Mutating a nanobody against a four-helix bundle protein

The target is a four-helix bundle protein from Candidatus Woesearchaeota archaeon.

Target sequence: MSRNYKNMEIFKLSYELSLEISRLLDRFPEKEKDNIISQMRRAATSIPLNIAEGSVKKSPREFLNFLSYAYGSAKEIDVLLSMSKDLNYITKGEYKLLFGKLDKLMAKLFGFMENIESRFEIKKKFFTKFRNEEK

Starting nanobody, numbered sequentially along its chain: QVKLQQSGGGLVQPGGSLRLSCAASESISSLSFMGWYRQAPGNQRELVATISSGGYAFYADSVKGRFTISRDNAKNTVYLQMNNLEPGDTAVYYCNLTRFTLSGYITRYWGQGTQVTVSS

Predicted starting complex, target first:
């Protein structure tokens, strides 16, 4: 059984995205050093780090917990990229490209978490339900 | 509270096609996934397909190449085109909306369910 996170598509995608974001941030204005730059850099690196940390856990539930942290960091990047576009720190074209990569990562991360939950019979709690009438 | 209204489904012969629709009562935000799960008698509900807010689709291996998920943002509706149906696709199909809140919690909403039956 492979436990090498470096072979996981979600790790590879998040790692490459974090590098692209890091290079992008070099062009941001100095006034954002302790704000958008700092926050986006932290959020971007947190994604591959949490995937890696979770992948070495024995418990599927612990793995899911770390993947949920990675997902939360991806949501932070979603917001910060939108702000960066609205403040004209990046072009609309740059935003579209990076959002597309983020959207793909988030979708694959969601699917990966669903697969873990179903495969290891974790029947409740990670995906909290708020009921529509279904029975 | 979001309500999901499903339509479509029914009885079809093997090799046939059906199209499912699911309309959400609210605008589909950038922080959500819509999609389809199915449940056959005696089985757990399983993922069939999802589509992200940005339009990225994900499919279960068992339906790749046969099913296509799409969305119409103006109508807050997602569609599942099911081609080349097989008896193993027989199940109740549930539309799903999954939201990730800014607080980090996940909420899920389900449609009422639509029976799809594939038999000769």
């Amino acid at each position: 059984m492979s436990r090498n996170y470096k072979n996981m598509e979600i790790f590879k995608l998040s790692y490459e995205l974090s590098l692209e974001i890091s290079r992008l941030l070099d062009r941001f204005p100095e006034k954002e050093k302790d704000n958008i730059i700092s926050q986006m850099r932290r959020a971007a690196t947190s994604i591959p780090l949490n995937i890696a940390e979770g992948s070495v856990k024995k418990s599927p539930r612990e793995f899911l917990n770390f993947l949920s942290y990675a997902y939360g960091s991806a949501k932070e990047i979603d917001v910060l990229l939108s702000m960066s576009k609205d403040l004209n720190y990046i072009t609309k074209g740059e935003y579209k490209l990076l959002f597309g990569k983020l959207d793909k990562l988030m979708a694959k991360l969601f699917g990966f978490m669903e697969n873990i939950e179903s495969r290891f019979e974790i029947k409740k709690k990670f995906f909290t339900k708020f009921r529509n009438e279904e029975k | 509270q979001v309500k999901l209204q499903q339509s479509g489904g029914g009885l079809v012969q093997p090799g046939g096609s059906l199209r499912l629709s699911c309309a959400a009562s609210e605008s589909i935000s950038s922080l959500s996934f819509m999609g389809w799960y199915r449940q056959a008698p005696g089985n757990q509900r399983e993922l069939v397909a999802t589509i992200s807010s940005g339009g990225y689709a994900f499919y279960a291996d068992s339906v790749k190449g046969r099913f296509t998920i799409s969305r119409d943002n103006a109508k807050n509706t997602v569609y599942l085109q099911m081609n080349n149906l097989e008896p193993g696709d027989t199940a109740v199909y549930y539309c799903n909306l999954t939201r990730f809140t800014l607080s980090g919690y996940i909420t899920r909403y389900w449609g009422q369910g639509t029976q799809v039956t594939v038999s000769s």

The structures here are computed, so every effect on binding is a prediction, not a measurement.

1. Problem: The starting nanobody is the first baseline, and its CDR3 residue I106 rests against target F127. What does the mutation I106A do? Solution: Computed binding holds level, and the baseline stays. Alanine still meets target F127, as binder F100 now does, and binder W110 reaches target E133. The larger side chain seems dispensable.

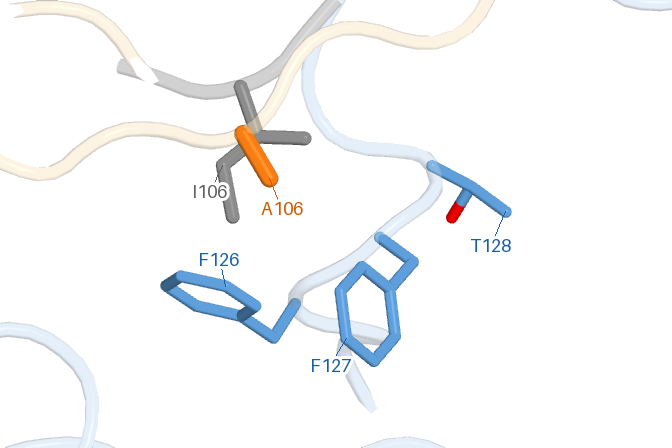
I106A near target F126, F127 and T128, with the old side chain gray, the new one orange and target residues blue. The close-ups each come from a single predicted structure, whose polar contacts are dashed; the text goes by what most predictions agree on, which may be fewer bonds.

2. Problem: T107 in CDR3 grazes target F130. How does T107P fare? Solution: It ties the baseline in silico and is not kept. Proline makes the same faint contact, while binder Y105 settles against target F130. The loop apparently tolerates a stiffer backbone here.

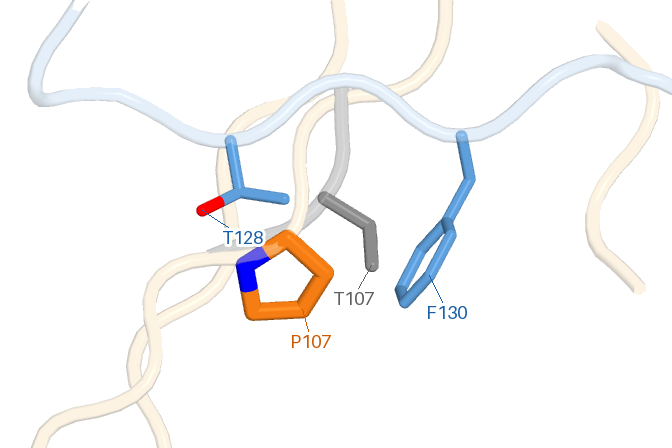
T107P beside target T128 and F130.

3. Problem: R99 in CDR3 has no lasting contact with the target. What follows from R99T? Solution: The modelled interface improves, making this the baseline. Threonine has no lasting contact either, but the backbone of binder S30 gains a hydrogen bond to target K75, and binder L31 reaches target F99 and D103. The effect is probably indirect, perhaps through better seating of CDR1.

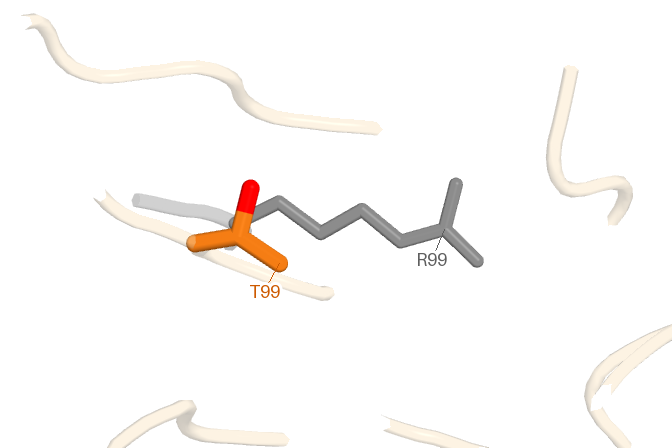
R99T, with no target residue near enough to draw.

4. Problem: Binder L31 in CDR1 nestles among target A74, K75, D78, F99, L102 and D103. In CDR2, S53 brushes target F99 and D103, and F58 covers target G111. What does L31I+S53D+F58Y do? Solution: It is expected to hurt badly and is dropped. No reliable binding position emerges. Aspartate might repel target D103, or isoleucine might fit poorly, but the causes cannot be separated.

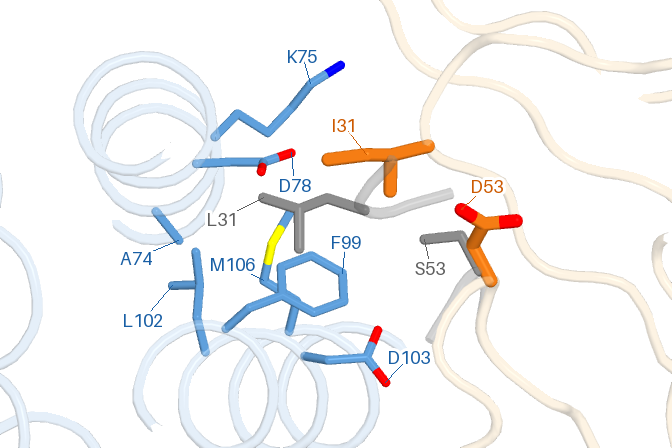
L31I and S53D near target K75, D78, F99 and D103.

5. Problem: In CDR2, T50 touches target F110 and S52 hydrogen-bonds to target D103. In CDR3, R108 forms a salt bridge with target E114 and lies against target F127, hydrogen-bonding to its backbone, while Y109 skims target N132. How does T50E+S52N+R108V+Y109R compare? Solution: It severely underperforms in silico, so the baseline stands. The nanobody cannot be placed with confidence. Valine cannot supply the salt bridge, which is one possible cause among several.

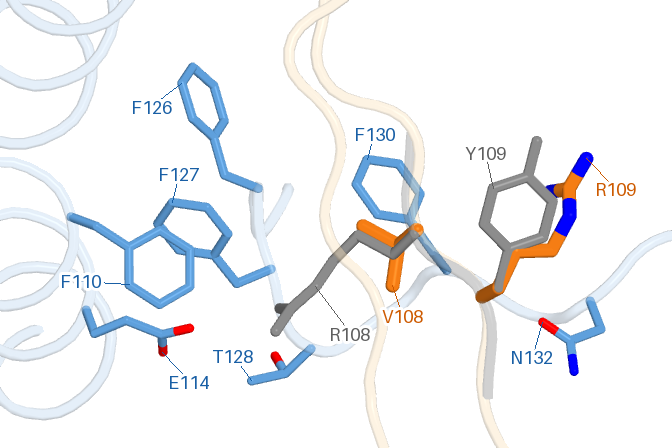
R108V and Y109R laid onto the earlier design's pose, near target E114, F127 and N132.

6. Problem: Binder Y109 only skims target N132. What about Y109L? Solution: Computed binding is essentially unchanged, and tyrosine stays. Leucine finds no steady partner, suggesting that this position contributes little.

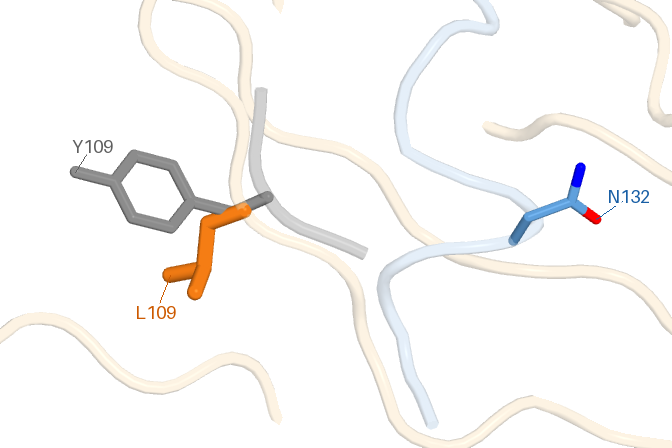
Y109L beside target N132.

7. Problem: Y56 in CDR2 lies along target K104 and A107 and hydrogen-bonds to target K108. What does Y56H do? Solution: Computed binding goes down, and the mutation is discarded. Histidine contacts target G100, D103 and K104, hydrogen-bonding to D103, but leaves A107 and K108. A larger, less polar ring probably better suits the alanine and the lysines' hydrocarbon stems.

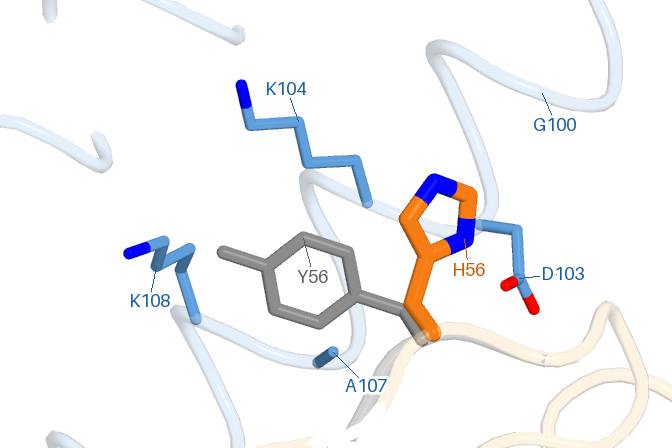
Y56H among target G100, D103, K104, A107 and K108.

8. Problem: I28 in CDR1 has no stable target contact. In CDR3, L102 leans on target K75, and I106 on target F126 and F127. How does I28V+L102T+I106A fare? Solution: It outperforms the baseline in silico and replaces it. Binder T102 touches target K75 and E76, and binder A106 makes a backbone hydrogen bond to target T128, while binder R108 loses its bond to the target F127 backbone. CDR3 may sit better, but no single mutation earns the credit, and I106A alone was neutral earlier.

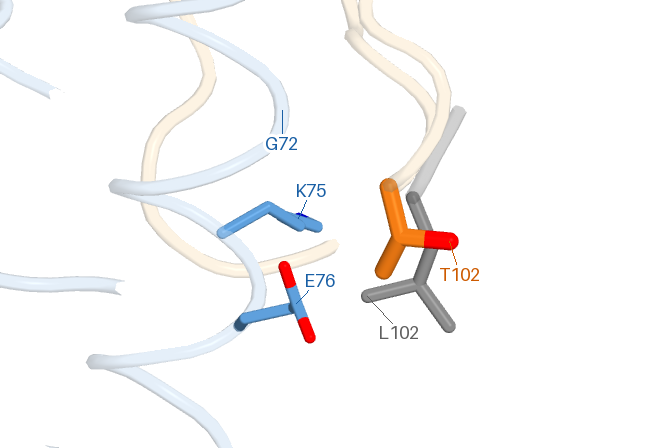
L102T near target G72, K75 and E76.

9. Problem: S29 in CDR1 lightly contacts target K75. What comes of S29D? Solution: The modelled interface is about as good as before, and serine stays. Aspartate forms a salt bridge with target K75, but binder F33 loses contact with target Y71. That loss, or the cost of stripping water from the charges, may cancel the gain.

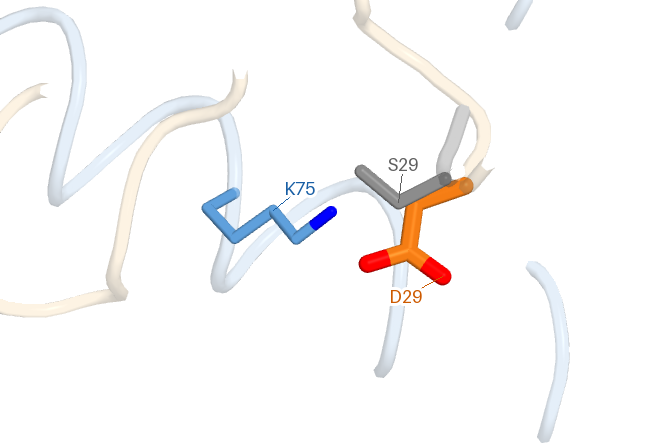
S29D beside target K75.

10. Problem: Binder L31 occupies the pocket around target K75 and F99, while F33, also in CDR1, spans target Y71, M106, A107 and F110. Binder R108 engages target E114 and F127. What does L31P+F33R+R108S do? Solution: The modelled interface deteriorates sharply, and the baseline holds. Proline touches only target K75 and M106, and serine has no steady partner. Binder R33 meets target F110 and takes over the E114 salt bridge, while binder S30 loses its hydrogen bond to target D78. Relocating the charge apparently cannot offset the lost packing.

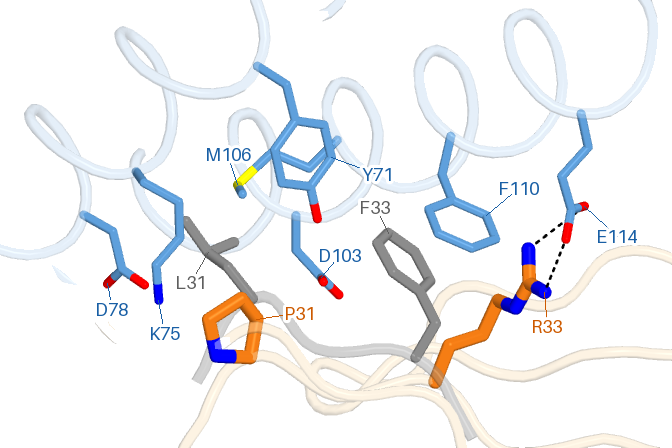
L31P and F33R near target Y71, K75, M106, F110 and E114.

11. Problem: G104 in CDR3 just reaches target S68 and G72. What is the effect of G104A? Solution: Computed binding goes down steeply, so glycine stays. Alanine grazes only target S68. In CDR1, S30 and L31 lose target F99, and S30 loses its backbone bond to target K75. Local contacts do not explain so large an effect; the loop may need a conformation that favors glycine.

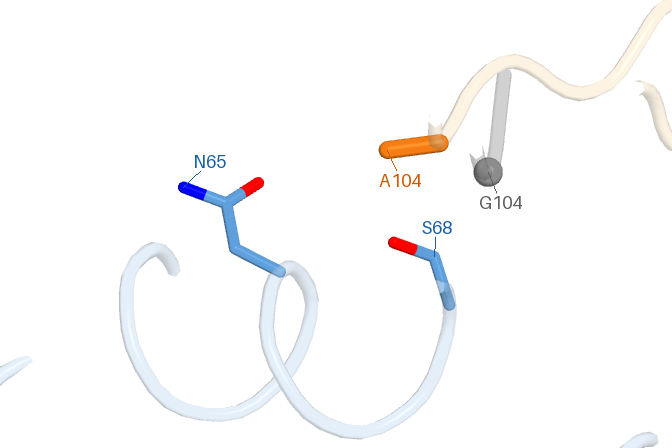
G104A near target N65 and S68, with the old binder laid onto the new pose.

12. Problem: Binder S29 brushes target K75, and binder Y56 contacts target K104 and A107 and hydrogen-bonds to K108. In CDR3, T101 grazes target G72 and K75, and T102 meets target K75 and E76. How does S29P+Y56F+T101D+T102L compare? Solution: The set is expected to help and becomes the baseline. Binder D101 forms a salt bridge with target R131, and binder F56 lies along target K104, A107 and K108. Binder F100 and the restored L102 touch target K75, while proline has no steady contact. The new charge pair may contribute, though it is not tested alone, and the tyrosine hydroxyl appears unnecessary.

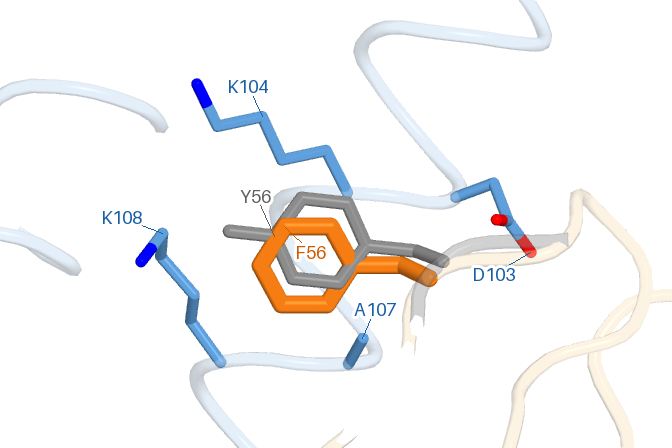
Y56F beside target D103, K104, A107 and K108.

13. Problem: Binder S30 hydrogen-bonds to target K75 and D78, next to binder L31 in its pocket. In CDR2, S53 skims target D103, to which G54 makes a backbone hydrogen bond. What does S30N+L31F+S53F+G54E do? Solution: It underperforms by a wide margin in silico and is dropped. Every new side chain touches target F99. Binder E54 keeps the backbone bond, but the S30 bonds vanish, and binder F31 trades target A74 and K75 for M106. Crowding, lost hydrogen bonds and an acid beside target D103 are all plausible causes.

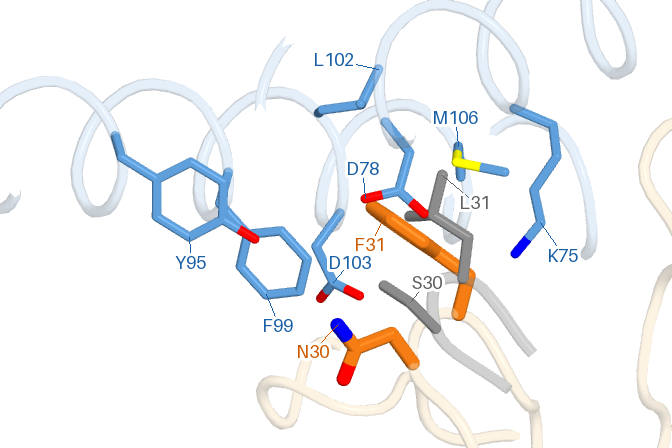
L31F and S30N near target K75, D78, F99 and M106.

14. Problem: Binder L31 sits among target A74, K75, D78, F99, L102 and D103. How does L31M fare alone? Solution: The modelled interface deteriorates, and leucine remains. Methionine reaches target M106 but gives up A74 and D103, and binder F100 loses target K75. Leucine's branched shape probably fits better than a long, flexible chain.

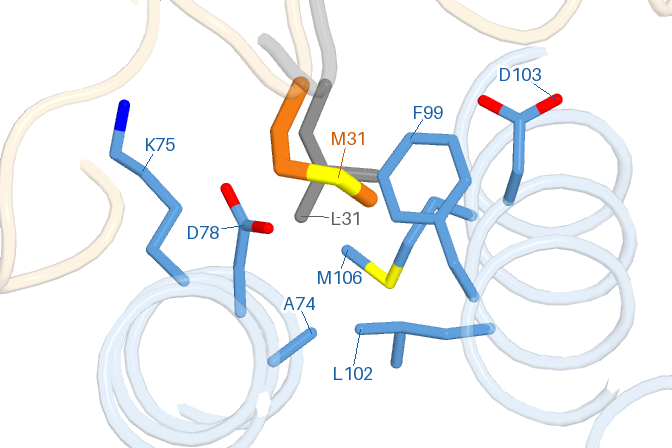
L31M among target A74, K75, D78, F99, L102, D103 and M106.

15. Problem: Binder F33 covers target Y71, M106, A107 and F110. Binder A106 and R108 touch target F127, with the arginine also pairing with target E114. What follows from F33W+A106P+R108G? Solution: Computed binding goes far down, leaving the baseline in place. The nanobody shifts, its P106 and G108 lack steady contacts, and its framework Y37 loses a hydrogen bond to target E114. Tryptophan hydrogen-bonds to target Y71 and keeps A107 and F110, but loses M106. Its bulk and the release of target E114 may both matter.

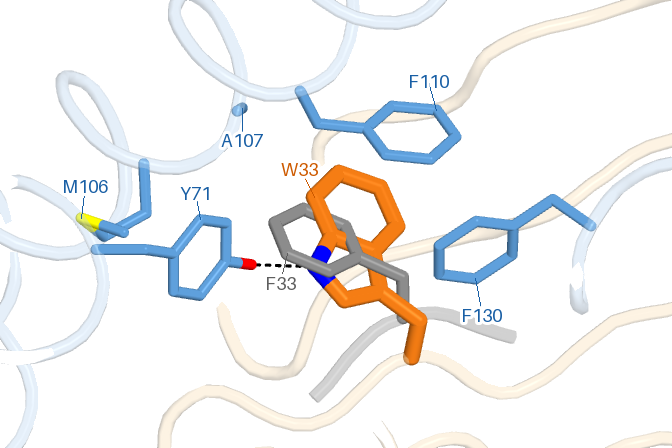
F33W near target Y71, M106, A107, F110 and F130.

16. Problem: Binder S52 hydrogen-bonds to target D103. In CDR3, F100 sits among target Y71, K75, F110 and F127, and A106 touches target F127. What does S52K+F100Y+A106Y do? Solution: It is expected to hurt greatly and is not adopted. No dependable arrangement of the complex emerges, so contacts offer no explanation. Each mutation adds bulk, which may overfill the interface.

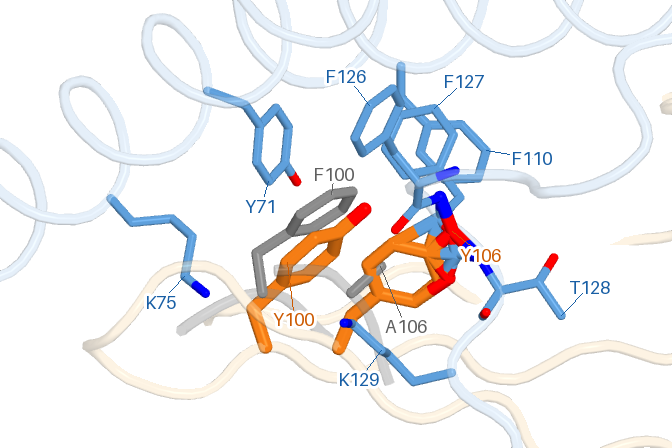
A106Y and F100Y near target Y71, K75, F110 and F127.

17. Problem: Binder F33 rests on target Y71, M106, A107 and F110, binder L102 on target K75, and binder R108 engages target E114 and F127. How does F33I+L102G+R108S compare? Solution: The modelled interface deteriorates severely, and the baseline stays. The nanobody moves: isoleucine retains only target F110, glycine grazes target K75, and serine meets target F130, with the salt bridge gone. Losing both aromatic coverage and the charge pair is a likely explanation, though their shares are unknown.

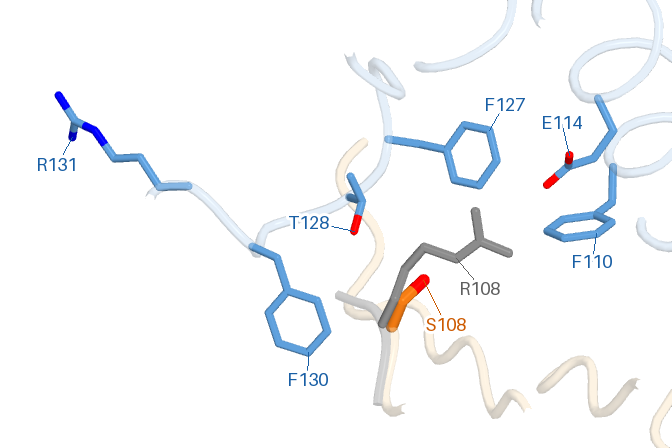
R108S near target E114, F127 and F130.

The best design overall comes from trial 12 and carries I28V+S29P+Y56F+R99T+T101D+I106A. It far outperforms the start in silico, with a confidently predicted interface.

Final sequence: QVKLQQSGGGLVQPGGSLRLSCAASESVPSLSFMGWYRQAPGNQRELVATISSGGFAFYADSVKGRFTISRDNAKNTVYLQMNNLEPGDTAVYYCNLTTFDLSGYATRYWGQGTQVTVSS

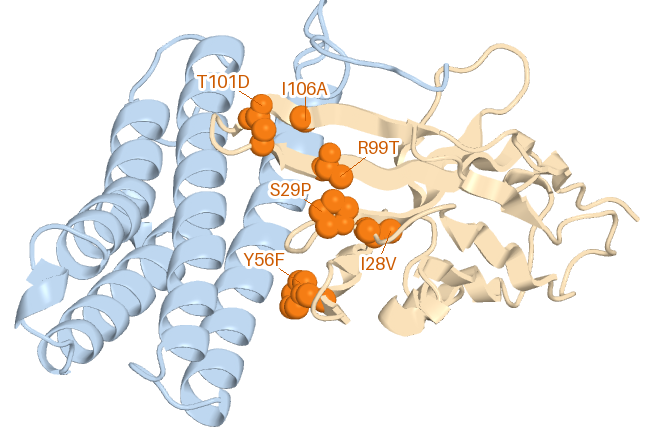
The final complex, with the target pale blue, the binder pale orange and side chains that differ from the start as orange spheres.

Against this target, the predictions favor well-fitted nonpolar side chains: leucine at binder position 31 in the pocket by target F99, phenylalanines at 33 and 100 against target Y71 and F110, and phenylalanine or tyrosine at 56 along target K104, A107 and K108. Around these, they favor small residues that hydrogen-bond to target acids, with binder S30 facing target D78 and binder S52 and G54 facing target D103. Binder Y37 and R108 hold target E114, and binder D101 pairs with target R131. Threonine at binder 99 and glycine at 104 seem to support the fit indirectly.

Single mutations argue against methionine at binder 31, histidine at 56 and especially alanine at 104. The predictions also disfavor replacing binder F33 or R108, or adding bulk or acidic groups at 52 to 54, although that evidence comes only from combined mutations.